Student: The target is the H15 domain of Xenopus laevis histone H1C.

Target sequence: SGPSASELIVKSVSASKERGGVSLAALKKALAAGGYDVERNNSRLKLALKALVTKGTLTQVKGSGASGSFKLNK

Starting minibinder: MMEELAELAISVIKNEGPPDLPEEEYRRRYIALVEEESRGVGFSEEDAREFKRKALEIFPEAYAKYKAENN

Here is the predicted structure of the unmutated complex.
Amino acid sequence: SGPSASELIVKSVSASKERGGVSLAALKKALAAGGYDVERNNSRLKLALKALVTKGTLTQVKGSGASGSFKLNK
Amino acid sequence: MMEELAELAISVIKNEGPPDLPEEEYRRRYIALVEEESRGVGFSEEDAREFKRKALEIFPEAYAKYKAENN
Repeated sequence: SGPSASELIVKSVSASKERGGVSLAALKKALAAGGYDVERNNSRLKLALKALVTKGTLTQVKGSGASGSFKLNK
Repeated sequence: MMEELAELAISVIKNEGPPDLPEEEYRRRYIALVEEESRGVGFSEEDAREFKRKALEIFPEAYAKYKAENN
């Protein structure tokens, strides 16, 4: 029904023009601006990021775990 | 990734449901979380089955961590 955290993440990363990727902090800020309750859903957000990297939709370009920067894989 | 799944699942399930779940209820919610994330990221049926299989493989450790954090 409503958009999942995964869908919102991909949309936000896709809209970014940053060559180095979108940091977790920047992603949270963008999702919050769109009305997503990032404080309540912090753990779901991190899980979605890890699953998207595992699937290959995103590439983690800095750091480890959910603390790095992320960009679309291609 | 699997170790982080166990830790993040604790946070999600504690945030979204009643405290102090018995093993059967925790297992059910843990599996539901895995399936929900697989659908959200768009895993193929094959990839979703493999993700679930790996998640279940570590379930005893994941549940043990959950119980330890509830004490």

All structures and binding outcomes here are computed, not measured.

Is binding impaired by L8W/E37Q/F43Q?

Tutor: Yes, it's predicted to be impaired. Originally, binder Leu8 rests against target Ser43, Lys46 and Leu47, Glu37 forms a salt bridge with target Arg44, and Phe43 lies against target Lys55. The variant can't be placed reliably, and no single substitution can be blamed.

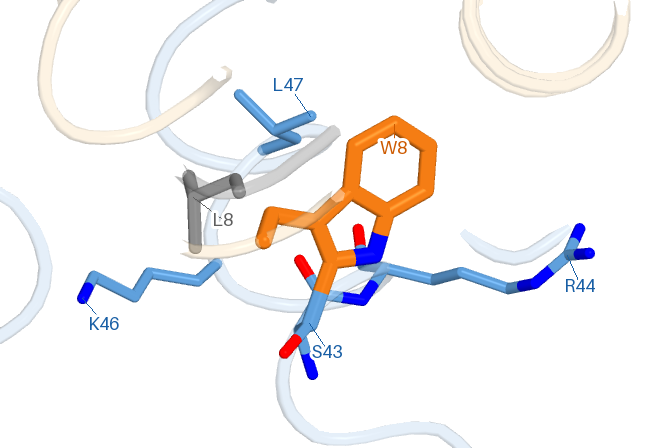
L8W near target Ser43, Arg44, Lys46 and Leu47, with the old side chain gray, the new orange and target residues blue. Dashes in these pictures mark polar contacts in a single prediction; the text follows the consensus of the predictions, so the two can differ.

Student: Suppose E4D/L33K/G40S were introduced. What would happen?

Tutor: Predicted binding would weaken, so the starting design remains the incumbent. Binder Glu4 pairs with target Lys50, and Leu33 touches target Leu47. A charge at that hydrophobic contact may be costly, but the new pose is uncertain.

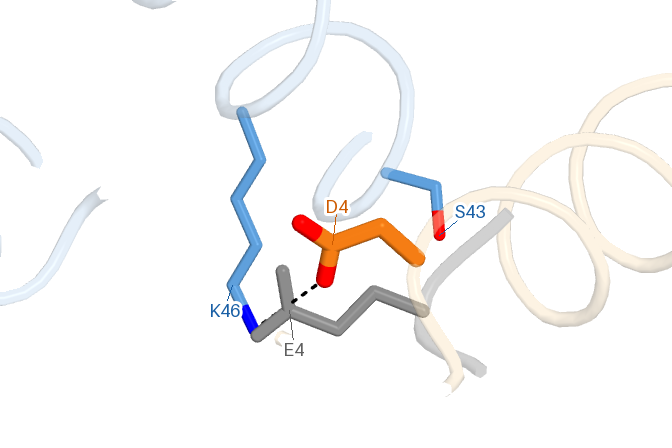
E4D near target Ser43 and Lys46, with the old binder overlaid on the new pose.

Student: Does E16Q make it bind better?

Tutor: No, modelled binding stays about the same, and it isn't kept. Glutamine cannot preserve binder Glu16's salt bridge to target Arg44. That bridge may be dispensable, though the variant's placement is doubtful.

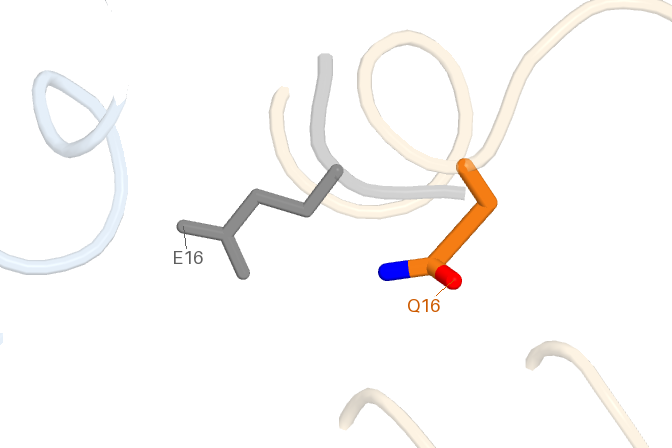
E16Q in overlaid binders, with no target residue close enough to draw.

Student: What happens to affinity with M1K/E4D/L8V?

Tutor: Predicted affinity holds steady, and the incumbent stays. Binder Asp4 touches target Lys50 without the salt bridge, and Lys1 finds no lasting partner. Val8 remains against target Lys46 and Leu47, while binder Leu5 and Ala9 also reach that leucine, perhaps offsetting the losses.

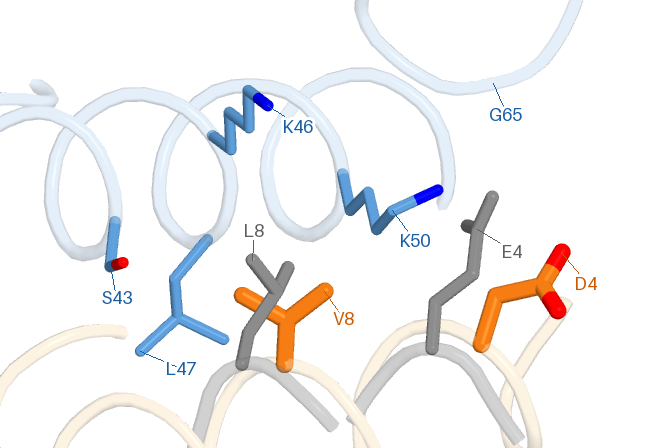
L8V and E4D near target Lys46, Leu47 and Lys50.

Student: True or false: S11D makes it a weaker binder.

Tutor: False, it's predicted to become stronger. Binder Ser11 only grazes target Ser43, whereas aspartate, a good acceptor, hydrogen-bonds to it, which plausibly explains the gain. S11D carries forward.

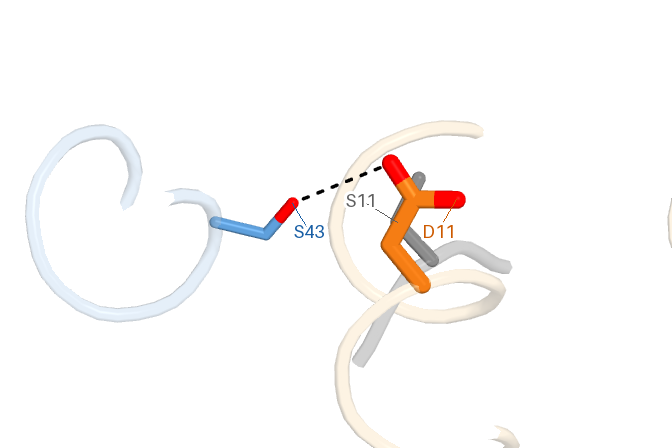
S11D beside target Ser43.

Student: Does binding get worse or better with P18N/E23R/F43Y?

Tutor: Better, by prediction, and all three are kept. Binder Tyr43 retains phenylalanine's contact with target Lys55, and also touches target Ala51 and hydrogen-bonds to its backbone. Binder positions 18 and 23 make no stable contact. Elsewhere in the binder, Leu5 gains packing and Asp11 loses its hydrogen bond, so tyrosine can't take sole credit.

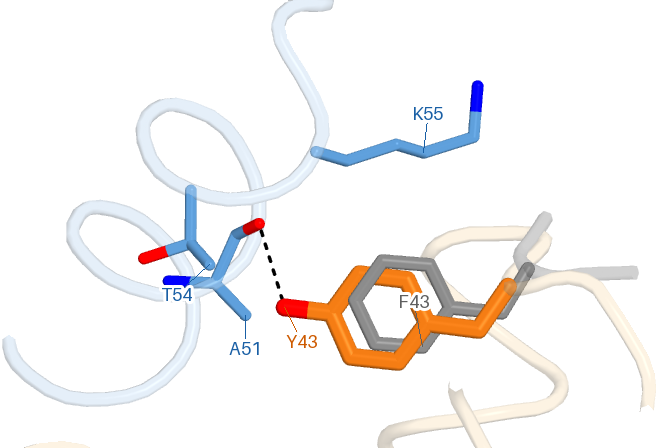
F43Y near target Ala51, Thr54 and Lys55.

Student: Is binding impaired by D11S/I13V/E61K?

Tutor: Not at all; predicted binding is enhanced, making this the incumbent. Binder position 11 skims target Ser43 either way, and positions 13 and 61 have no regular partner. The pose shifts, settling binder Met1 against target Leu47, Lys50 and Ala51 while binder Glu4 loses its salt bridge. The substituted residues' contacts don't explain the improvement.

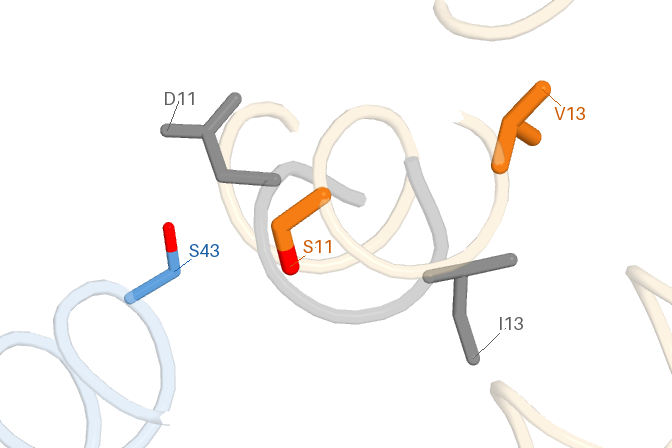
D11S and I13V in overlaid binders, with target Ser43.

Student: Suppose M1Y/L5F/E36H were introduced. How would binding respond?

Tutor: It would be expected to weaken greatly. In a shifted pose, binder Tyr1 loses methionine's packing and merely brushes target Thr54, although Phe5 still reaches target Leu47. Binder His36 gives up glutamate's salt bridge to target Arg44. Either loss could matter.

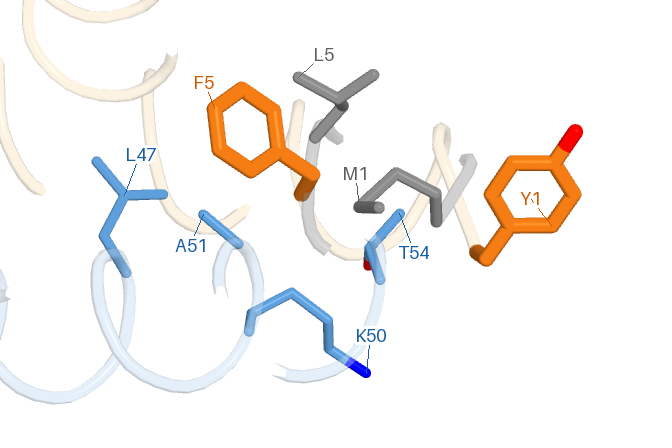
M1Y and L5F in overlaid binders, near target Leu47, Lys50, Ala51 and Thr54.

Student: Does L33W/G40Y/Y43Q make it bind better?

Tutor: No, computed binding is far worse. In the incumbent, Leu33 meets target Arg44, Tyr43 meets target Lys55, and Gly40 lies near target Ser4, Ser6 and Glu7. Crowding by the new rings or removal of the old one could hurt, but there's no dependable pose to tell us.

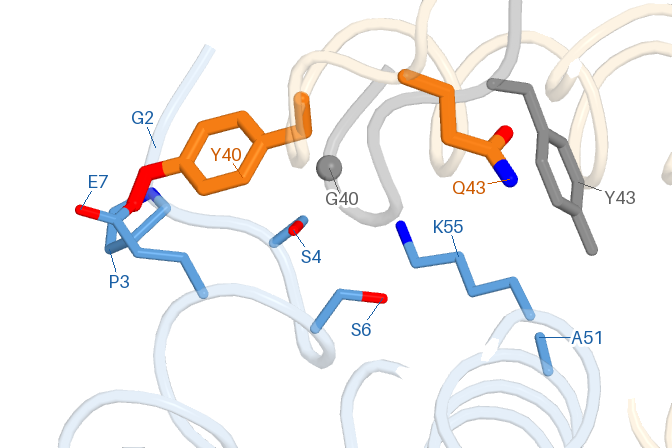
G40Y and Y43Q near target Ser4, Ser6, Glu7, Ala51 and Lys55.

Student: What happens to affinity with L8S?

Tutor: Predicted affinity falls sharply. The incumbent's Leu8 nestles against target Ser43 and Arg44. Serine touches target Lys50 instead, as the binder moves and its Met1 loses its packing. This lone substitution suggests that nonpolar bulk here holds the wider interface in position.

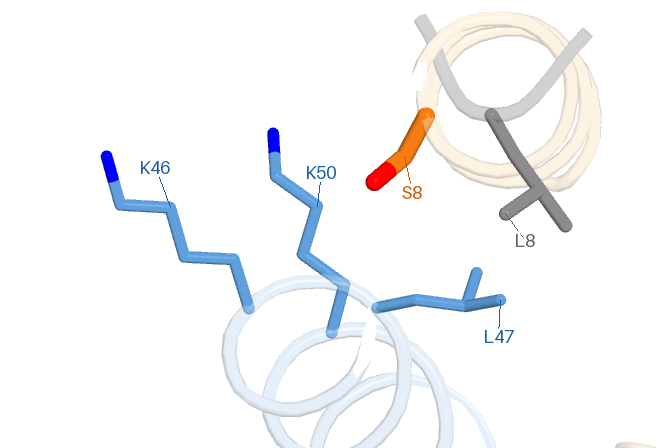
L8S in overlaid binders, near target Lys46, Leu47 and Lys50.

Student: True or false: E4V/L8S/V41H weakens binding.

Tutor: True, it's predicted to become much weaker. The incumbent's Glu4 lies along target Leu47 and Lys50, and its Val41 against target Leu52 and Lys55. The new contacts are unreliable. L8S is very damaging alone, so we learn little about the other substitutions.

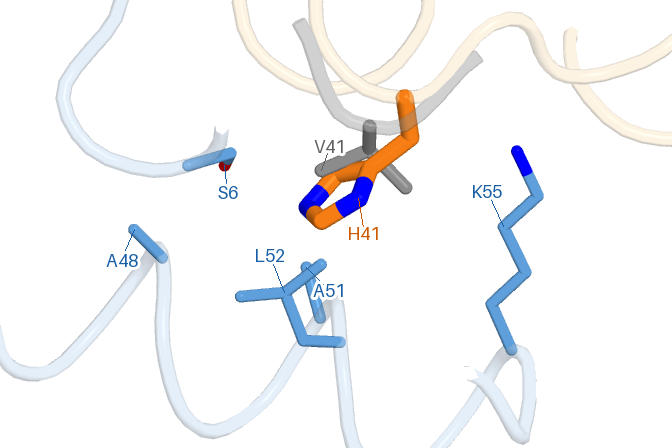
V41H near target Ser6, Ala51, Leu52 and Lys55.

Student: Is binding worse or better with R27E?

Tutor: Better, in the model, and it's kept. Neither side chain at binder position 27 consistently touches the target, though binder Glu37 gains packing against target Arg44. Replacing a positive charge with a negative one may suit this lysine-rich target at a distance.

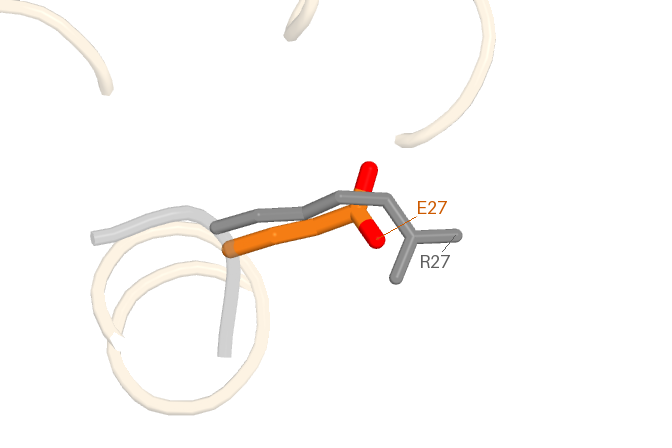
R27E, with no target residue close enough to draw.

Student: Is binding impaired by V41T?

Tutor: Yes, predicted binding is impaired. Binder Thr41 retains valine's contacts with target Leu52 and Lys55 and adds a hydrogen bond to target Ser6, while binder Asn15 loses a backbone hydrogen bond to target Arg40. The new bond may not repay the cost of putting a hydroxyl in largely nonpolar surroundings.

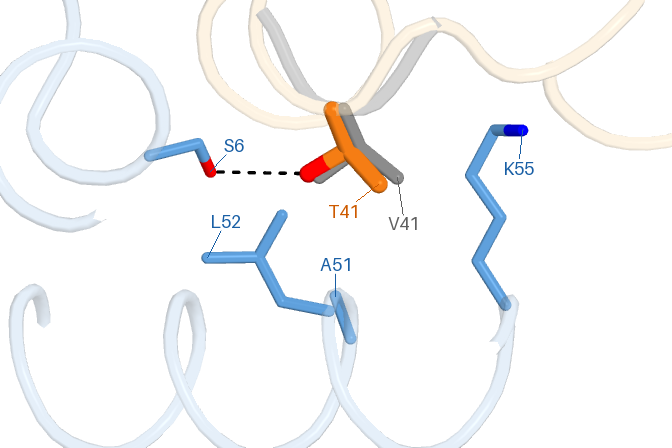
V41T near target Ser6, Ala51, Leu52 and Lys55.

Student: Suppose Y43F were introduced. What would happen?

Tutor: Little change in binding is predicted, so tyrosine stays. Both rings lie against target Lys55, and phenylalanine also meets target Ala51. The hydroxyl appears unnecessary in this pose.

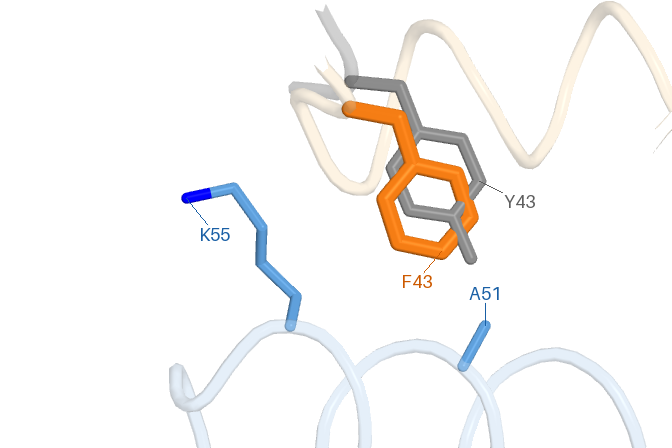
Y43F beside target Ala51 and Lys55.

Student: Does G40A make it bind better?

Tutor: No, it's modelled to bind worse. Like glycine, binder Ala40 only brushes target Ser4, Ser6 and Glu7, but binder Glu37 loses packing against target Ala5 and Arg44. Even a methyl group may disturb the approach of the binder's second helix.

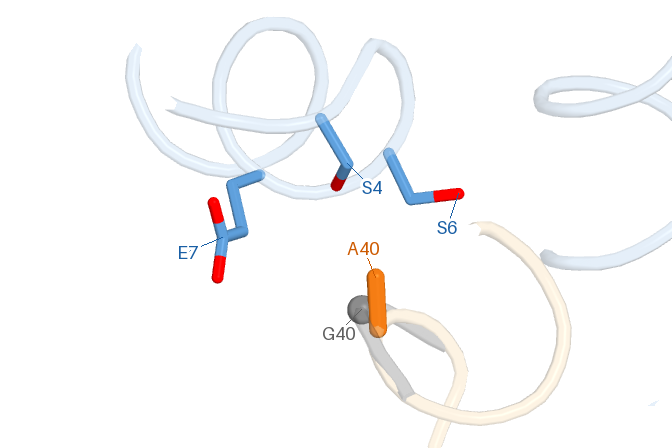
G40A near target Ser4, Ser6 and Glu7.

Student: What happens to affinity with S11D/Y30L/Y43F?

Tutor: Predicted affinity falls. Binder Phe43 still reaches target Lys55, but Asp11 makes no hydrogen bond to the target this time, and a shifted pose takes Met1 off target Leu47, Lys50 and Ala51. Binder position 30 has no stable target contact, so Y30L might act through the fold, though this trial doesn't isolate it.

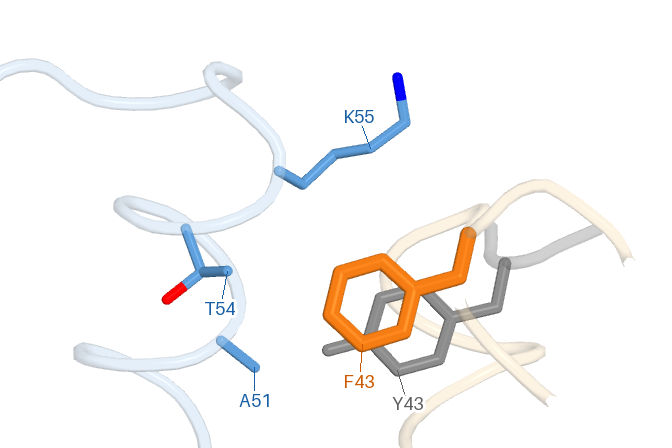
Y43F near target Ala51, Thr54 and Lys55.

Student: Which design is best overall?

Tutor: The incumbent carrying I13V/P18N/E23R/R27E/F43Y/E61K. Its interface is confidently modelled, and its predicted binding is far better than the starting design's.

Final sequence: MMEELAELAISVVKNEGNPDLPREEYERRYIALVEEESRGVGYSEEDAREFKRKALEIFPKAYAKYKAENN

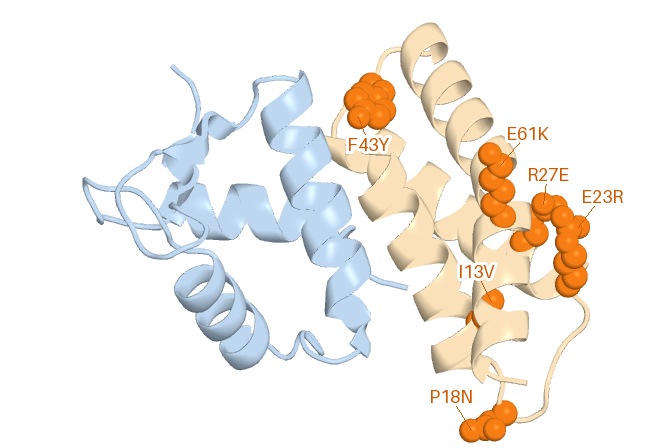
The final complex, with the target pale blue, the binder pale orange and side chains that differ from the start as orange spheres.

Student: What does this target want from a binder?

Tutor: The predictions favor nonpolar packing along the target helix from Ser43 to Lys55. Binder Met1, Glu4, Leu5 and Phe51 gather around target Leu47, and binder Leu8 rests on target Ser43 and Arg44. Binder position 41 prefers valine to threonine against target Leu52, while position 43 accepts either tyrosine or phenylalanine against target Lys55.

Polar contacts complete the interface. Binder Glu36 and Glu37 form salt bridges with target Arg44, Glu37 also hydrogen-bonds to target Ala5 and Ser6, and Asn15 to target Arg40. Glutamate is favored over arginine at binder position 27, even without direct contact.

The predictions argue against serine at binder position 8 and against enlarging Gly40. Replacing binder Met1, Leu33 or the two bridging glutamates also looks risky, although that evidence comes only from combined substitutions.